# Designing a nanobody against DegQ

The target is the periplasmic pH-dependent serine endoprotease DegQ from Delftia acidovorans.

Target sequence: MGIGFAIPVSTARLVLDGIVKDGQVTRGWIGAEPNELSPELAETFGVKASEGVIITGVLQDGPAAQAGLRPGDVITKVGDKAISNVSELLSTVASLKPGVETKFALLRGDTPTEITITPGKRPNTPRRAPQR

Starting nanobody, numbered sequentially: EVQLQASGGGFVQPGGSLRLSCAASGATFDYGGIGWFRQAPGKEREFVSAISLQNDEIHYYADSVKGRFTISRDNSKNTVYLQMNSLRAEDTATYYCAWALVYYDPSKYKYWGQGTQVTVSS

Modelled complex:
């Protein structure tokens, strides 16, 4: 499954607002690869969830990994915000303050689990391929 | 048919560096991940490193190579690289690249390429 996803307008606005207020972008980051939950991915990862965002990768030693997030986990809530798609997850995580613990509700297989993730700032990474 | 091609092996002295390449042809991979594996004579093939094809910030390293090897990919998404620094005799092996949807699990890899030999010897 190839994934190209567009950044929603609301996510772009959050980034612009951060620049104006702080003189630089302050965005939360957890080092996880989200995907829309499809029947195919649910079967592949052995999950029974029908709603939420499945995590298909977790950066070794990043905030999500340190908190115990695992590939196959299905995120259903971040703080007070219910999460039903990738755009919601990305925008909600980006709005989190780095260094401040946040509760994530998730399903691990059939088991509801809560973990606490301390978001970081996006690391300075090698040049990425152009988007789109 | 998807084809993977590992290249860039050679002879190098301990402490040296090599850069391996894994090129995909026959299809464009936009999901899953590419993993590097190695096999020394008489040993089982072992996982070395993997990178997400969807988000190159997501990568994994075996403990034995962490801090010495760096996995990356180019803008075209057709080539994945393994930069191997501070090479040791124990890194001597045939190196292979492969693709998996569940790329964090070494047992789930498919579409294996032919290997490239890396020999670290004084």
């Amino acid at each position: 499954m190839g994934i190209g996803f567009a950044i929603p307008v609301s996510t772009a606005r959050l980034v612009l607002d951060g620049i104006v207020k702080d003189g630089q972008v302050t965005r939360g980051w957890i080092g996880a690869e989200p995907n829309e939950l499809s029947p195919e991915l649910a079967e592949t990862f052995g999950v029974k969830a029908s709603e939420g965002v499945i995590i298909t990768g977790v950066l070794q030693d990043g905030p999500a990994a340190q908190a115990g997030l695992r590939p196959g986990d299905v995120i259903t809530k971040v703080g007070d915000k219910a999460i039903s798609n990738v755009s919601e997850l990305l925008s909600t995580v980006a709005s989190l303050k780095p260094g401040v613990e946040t509760k994530f509700a998730l399903l691990r297989g059939d088991t509801p689990t809560e973990i606490t993730i301390t978001p970081g700032k996006r690391p300075n990474t090698p040049r990425r391929a152009p988007q789109r | 048919e998807v084809q993977l091609q590992a290249s860039g092996g050679g002879f190098v002295q301990p402490g040296g560096s090599l850069r391996l390449s894994c090129a995909a042809s026959g299809a464009t991979f936009d999901y899953g991940g590419i993993g590097w594996f190695r096999q020394a004579p008489g040993k089982e093939r072992e996982f070395v490193s993997a990178i997400s094809l969807q988000n190159d910030e997501i990568h994994y390293y075996a403990d034995s190579v962490k801090g010495r090897f760096t996995i990356s990919r180019d803008n075209s998404k057709n080539t994945v690289y393994l930069q191997m620094n501070s090479l040791r005799a124990e890194d001597t092996a045939t190196y292979y690249c492969a693709w998996a949807l569940v790329y964090y699990d070494p047992s789930k890899y498919k579409y294996w390429g032919q290997g490239t030999q890396v020999t670290v010897s004084s």

Every structure and binding outcome here is computed, and none has been measured.

## Glycine in place of Asn55, lysine in place of Tyr103

What happens when the nanobody's CDR2 and CDR3 loops change together?

Result: Predicted affinity decreases sharply. Originally, the Asn55 backbone and Tyr103 both hydrogen-bond to DegQ's Glu33. Lysine might seem a natural partner for glutamate, but no reliable complex emerges, and neither substitution can be blamed individually.

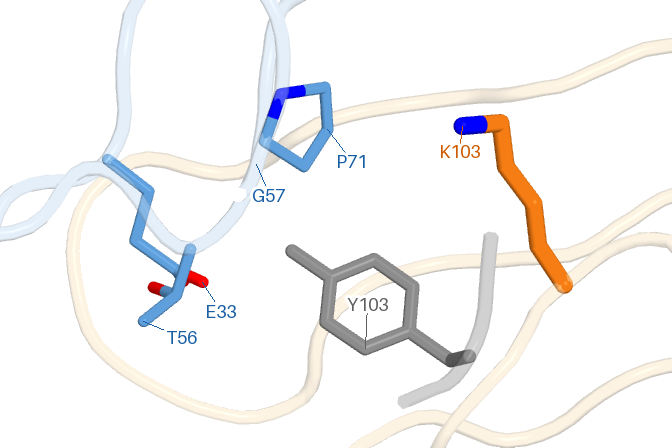
Lysine in place of Tyr103, overlaid on the earlier pose near target Glu33, with the old side chain gray, the new orange and target residues blue. Only one of the repeated predictions is pictured each time, with dashes for its possible hydrogen bonds; a bond that most other predictions lack is treated as absent in the text.

## Methionine in place of Tyr103

Can a flexible, nonpolar side chain stand in for the ring?

Result: This design scores far below the starting nanobody. Its placement is uncertain, plausibly because methionine cannot donate tyrosine's hydrogen bond to target Glu33.

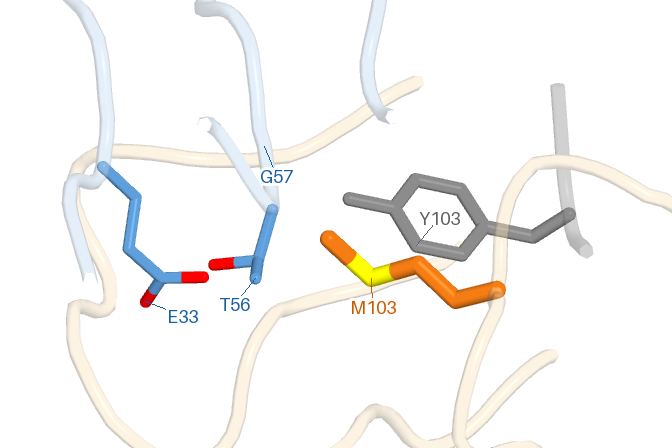
Methionine in place of Tyr103, beside target Glu33, Thr56 and Gly57.

## Tyrosine in place of His59

How does a larger ring fare at this CDR2 position?

Result: Computed binding goes up, making this the current lead. Histidine rests against DegQ's Leu59, while tyrosine also reaches its Pro130. The pose shifts and the binder's Asn55 loses its backbone hydrogen bond, but broader nonpolar contact may outweigh that.

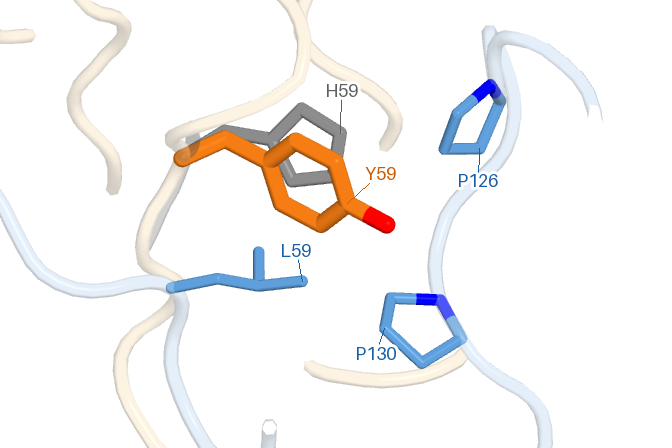
Tyrosine in place of His59 near target Leu59 and Pro130, with the old binder overlaid on the new pose.

## Glycine in place of Ser52, phenylalanine in place of Ile58

What if one CDR2 side chain shrinks while another grows?

Result: The pair is predicted to impair binding severely, leaving no dependable pose. Glycine removes the hydroxyl that bonds to target Glu33. Ile58 nestles against target Gly31, Ala32, Gly57, Val58 and Leu59, where phenylalanine may not fit. Either substitution could be responsible.

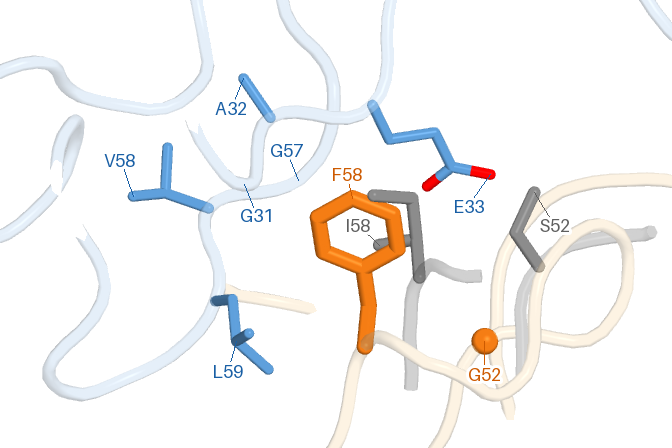
Glycine in place of Ser52 and phenylalanine in place of Ile58, by target Ala32, Glu33 and Val58.

## Isoleucine in place of Ser52

Does a branched hydrocarbon suit this spot?

Result: Computed binding goes down steeply. With no trustworthy pose, the likely explanation is chemical: serine's hydrogen bond to target Glu33 gives way to greasy bulk beside a charge.

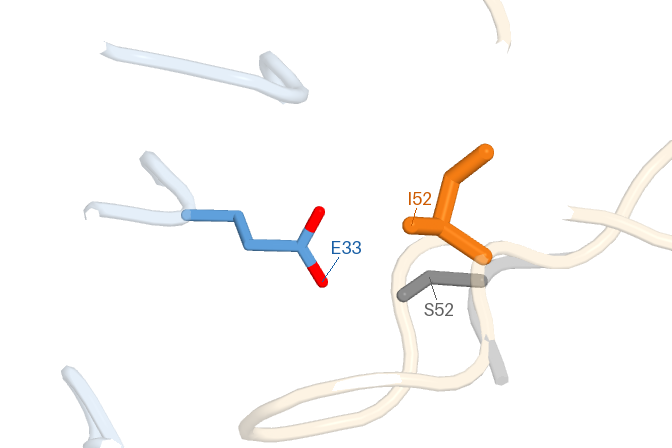
Isoleucine in place of Ser52, overlaid on the earlier pose beside target Glu33.

## Asparagine in place of Tyr59

How does a small amide compare with tyrosine?

Result: It scores below the current lead. Asparagine gives up target Leu59 and Pro130 and only grazes Gln60. As the nanobody shifts, its Glu57 loses a salt bridge to target Arg122, and its Ile58 and Tyr60 lose some packing. A new hydrogen bond from Tyr103 to the target's Thr56 backbone apparently cannot compensate.

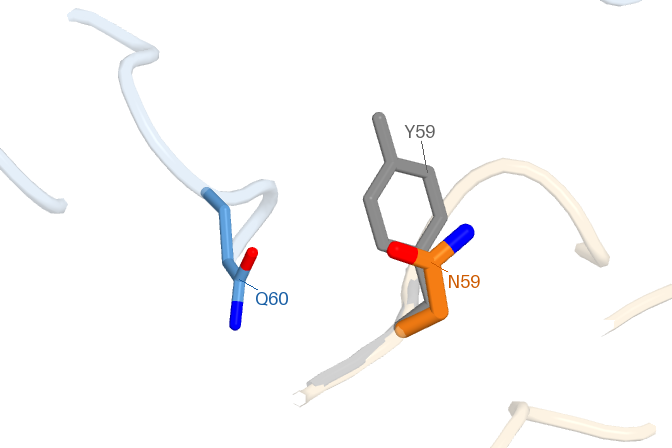
Asparagine in place of Tyr59 near target Gln60, with the old binder overlaid on the new pose.

## Glycine in place of Gln54, histidine in place of Tyr59

What comes of removing an amide while restoring the original histidine?

Result: Predicted affinity decreases greatly, and no convincing complex forms. Gln54, in CDR2, normally lies against target Glu33 and hydrogen-bonds to Asn35. Losing that side chain probably adds to histidine's earlier disadvantage beside target Leu59.

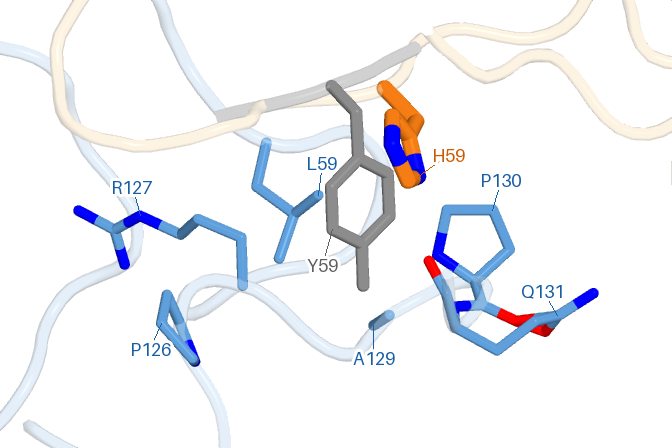
Histidine in place of Tyr59, near target Leu59, Pro126 and Pro130.

## Tyrosine in place of Ser52, threonine in place of Tyr59

Both positions keep a hydroxyl, so does size matter?

Result: The design scores far below the current lead and cannot be placed reliably. Tyrosine may crowd target Glu33, and threonine may be too short to cover target Leu59 and Pro130, but their effects are not separated.

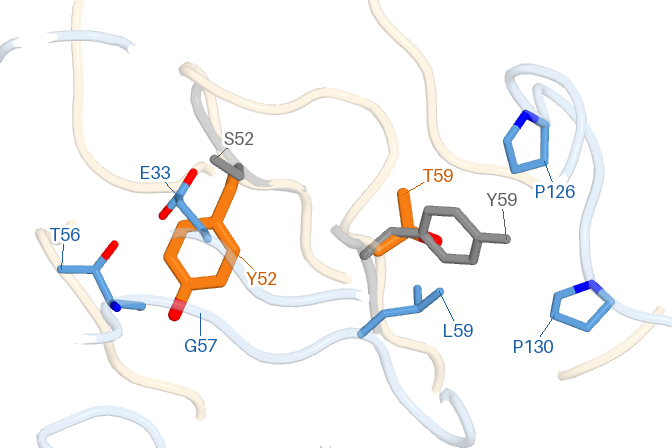
Tyrosine in place of Ser52 and threonine in place of Tyr59, overlaid on the earlier pose near target Glu33 and Leu59.

## Proline in place of Asp56, histidine in place of Tyr59

How does histidine behave in a stiffer CDR2 loop?

Result: Computed binding goes down. Asp56 only brushes target Arg127, and proline finds no consistent partner. In the shifted pose, histidine skims target Gln60 instead of covering Leu59 and Pro130. That loss may explain the decline, though proline could contribute.

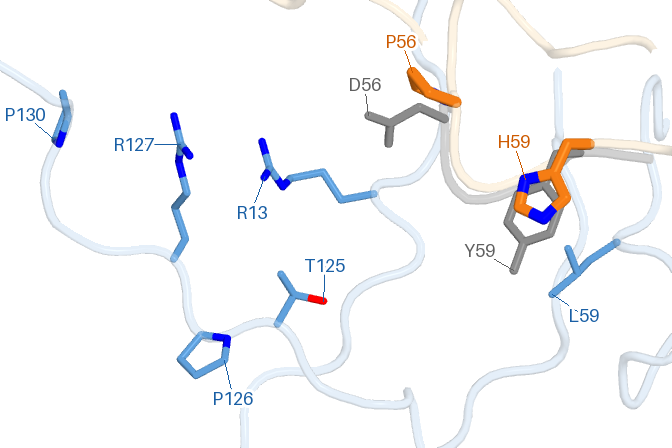
Proline in place of Asp56 and histidine in place of Tyr59, near target Leu59, Arg127 and Pro130.

## Glutamate in place of Ile58

What does a negative charge do at this CDR2 position?

Result: Predicted affinity decreases drastically, with no credible pose. Isoleucine covers an uncharged patch formed by target Gly31, Ala32, Gly57, Val58 and Leu59. Burying glutamate there would probably strip away its water without supplying an opposite charge.

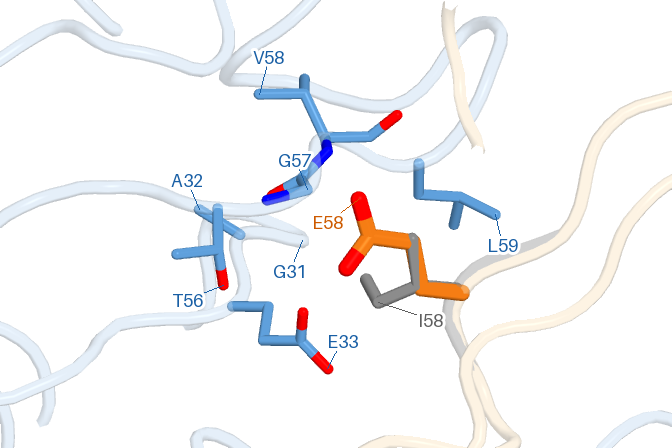
Glutamate in place of Ile58, overlaid on the earlier pose near target Ala32, Val58 and Leu59.

## Isoleucine in place of both Tyr31 and Leu101

What do isoleucines in CDR1 and CDR3 do?

Result: Together they are predicted to improve binding, and both join Tyr59 in the current lead. Tyr31 touches target Val9 and Leu41, whereas Ile31 keeps only Leu41. Position 101 stays against target Thr44. The pose shifts, perhaps fitting this helical surface more closely, but neither substitution earns the credit alone.

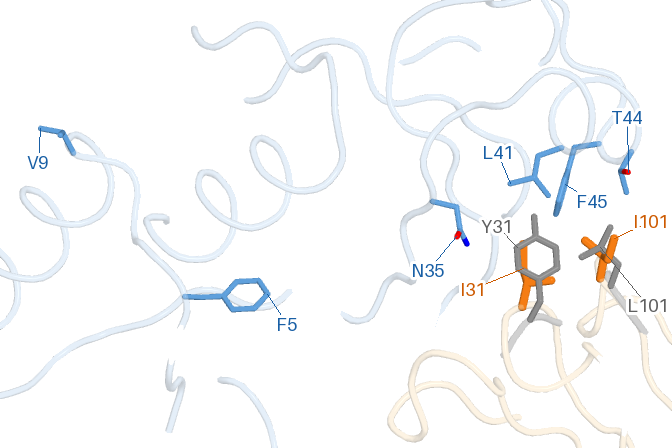
Isoleucine in place of Tyr31 and Leu101, near target Val9, Leu41 and Thr44.

## Histidine in place of Tyr104

How does a smaller, more polar ring fare in CDR3?

Result: Computed binding goes up substantially, and this design becomes the current lead. Both rings rest on target Pro71, a common pairing for aromatic side chains. The pose shifts, but the contacts do not explain so large a gain.

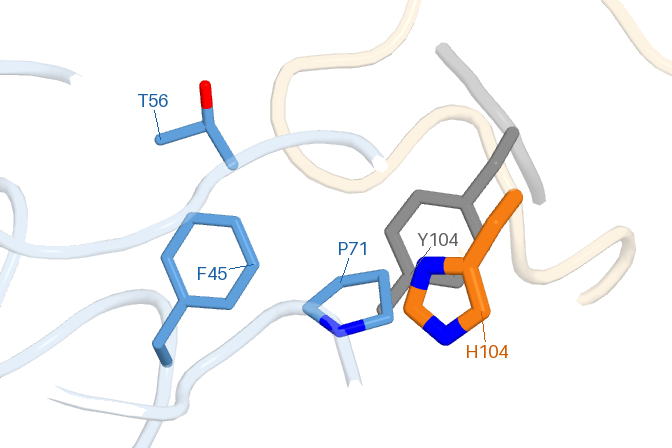
Histidine in place of Tyr104, near target Phe45, Thr56 and Pro71.

## Glutamine in place of Tyr103

Can an amide serve as the hydrogen-bond donor here?

Result: The substitution is predicted to impair binding heavily. Tyrosine bonds to target Glu33, while glutamine makes no lasting contact. The nanobody moves, bringing its Trp99 and Ile101 onto target Phe45 and its Ile58 onto Glu33. Those gains apparently cannot offset the missing bond and the packing lost at target Ala32, Val58 and Leu59.

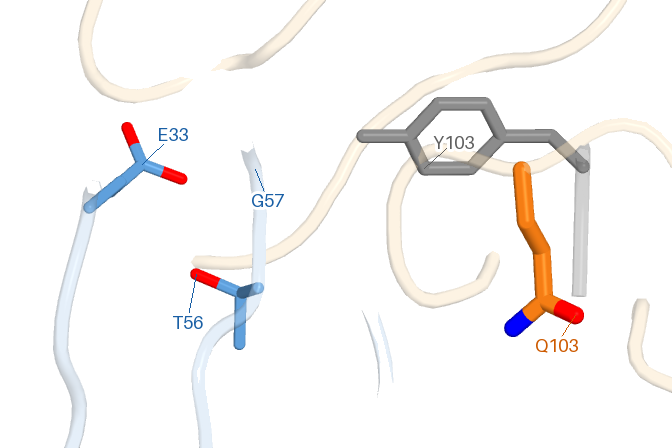
Glutamine in place of Tyr103, near target Glu33, Thr56 and Gly57.

## Phenylalanine in place of Gln54, histidine in place of Tyr59

What does this pair of rings do in CDR2?

Result: The design scores below the current lead. Gln54 lies along target Glu33 and hydrogen-bonds to Asn35, whereas phenylalanine has no polar group and only grazes Glu33. Histidine still meets target Leu59 in the shifted pose. The lost bond may matter, but histidine has already scored below tyrosine on its own.

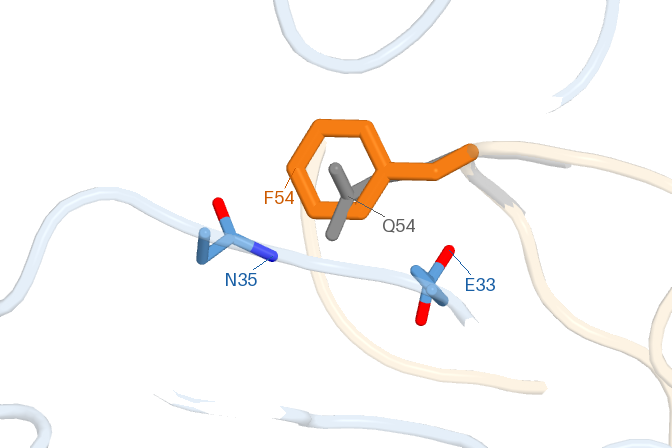
Phenylalanine in place of Gln54 near target Glu33 and Asn35, with the old binder overlaid on the new pose.

## Histidine in place of Tyr103

What about another side chain that is both aromatic and a hydrogen-bond donor?

Result: Predicted affinity decreases sharply. Histidine keeps the hydrogen bond to target Glu33, so that bond alone is not enough. The pose changes, with the binder's Ile58 meeting Glu33 and its Tyr60 no longer packing against target Val58. Tyrosine's longer reach may let it make the bond without disturbing the rest of the interface.

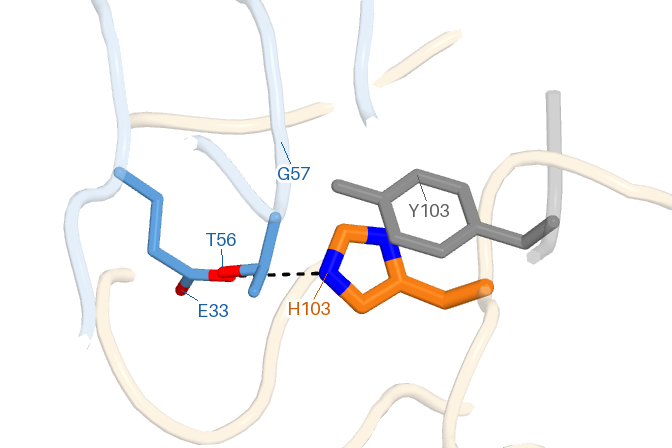
Histidine in place of Tyr103, beside target Glu33, Thr56 and Gly57.

## Glycine in place of Ile101

How does CDR3 respond to a smaller, more flexible residue?

Result: Computed binding goes down steeply. Isoleucine sits against target Thr44, while glycine only brushes Phe45 and Thr56. As the pose shifts, the binder's Val102 leaves target Phe45, its His104 leaves Pro71, and its Tyr103 trades the Glu33 bond for contact with Pro71. The side chain at 101 probably helps hold the whole loop in position.

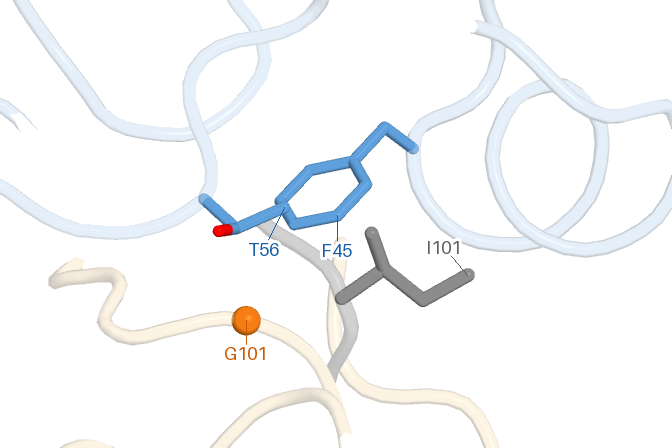
Glycine in place of Ile101 near target Phe45 and Thr56, with the old binder overlaid on the new pose.

## What DegQ wants from a binder

The best design has isoleucine in place of Tyr31 and Leu101, tyrosine in place of His59, and histidine in place of Tyr104. It scores far above the starting nanobody, and its interface is predicted with confidence.

Final sequence: EVQLQASGGGFVQPGGSLRLSCAASGATFDIGGIGWFRQAPGKEREFVSAISLQNDEIYYYADSVKGRFTISRDNSKNTVYLQMNSLRAEDTATYYCAWAIVYHDPSKYKYWGQGTQVTVSS

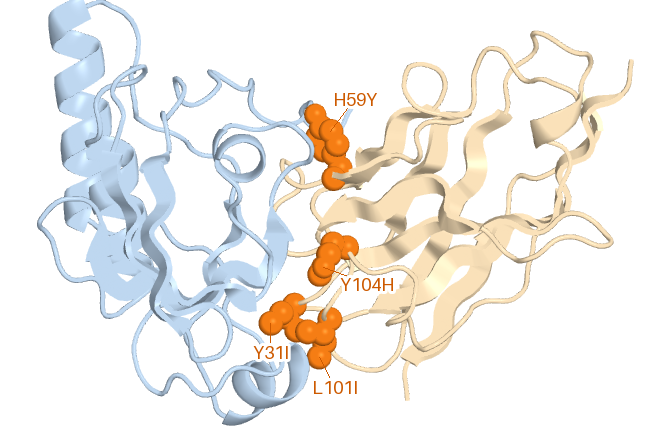
The final complex, with DegQ pale blue, the nanobody pale orange and the side chains that differ from the start as orange spheres.

The predictions favor a polar cluster around target Glu33: a small hydroxyl at binder Ser52, the long hydrogen-bonding ring of Tyr103, and probably the amide of Gln54, which reaches target Asn35. Beside it, they favor nonpolar Ile58 on the patch around target Ala32 and Val58, and the broad ring of Tyr59 over target Leu59. The framework's Tyr60, Tyr61 and Lys66 meet target Val58, Gln60 and Asp61 respectively, though no design varies them.

On the target's helix, the favored design sets branched hydrocarbons, Ile31, Ile101 and Val102, against Leu41, Thr44 and Phe45. At target Pro71, binder His104 scores far above tyrosine.

The predictions argue against bulk at binder position 52, a negative charge at 58, smaller side chains at 59, glycine at 101, and every replacement tried for Tyr103.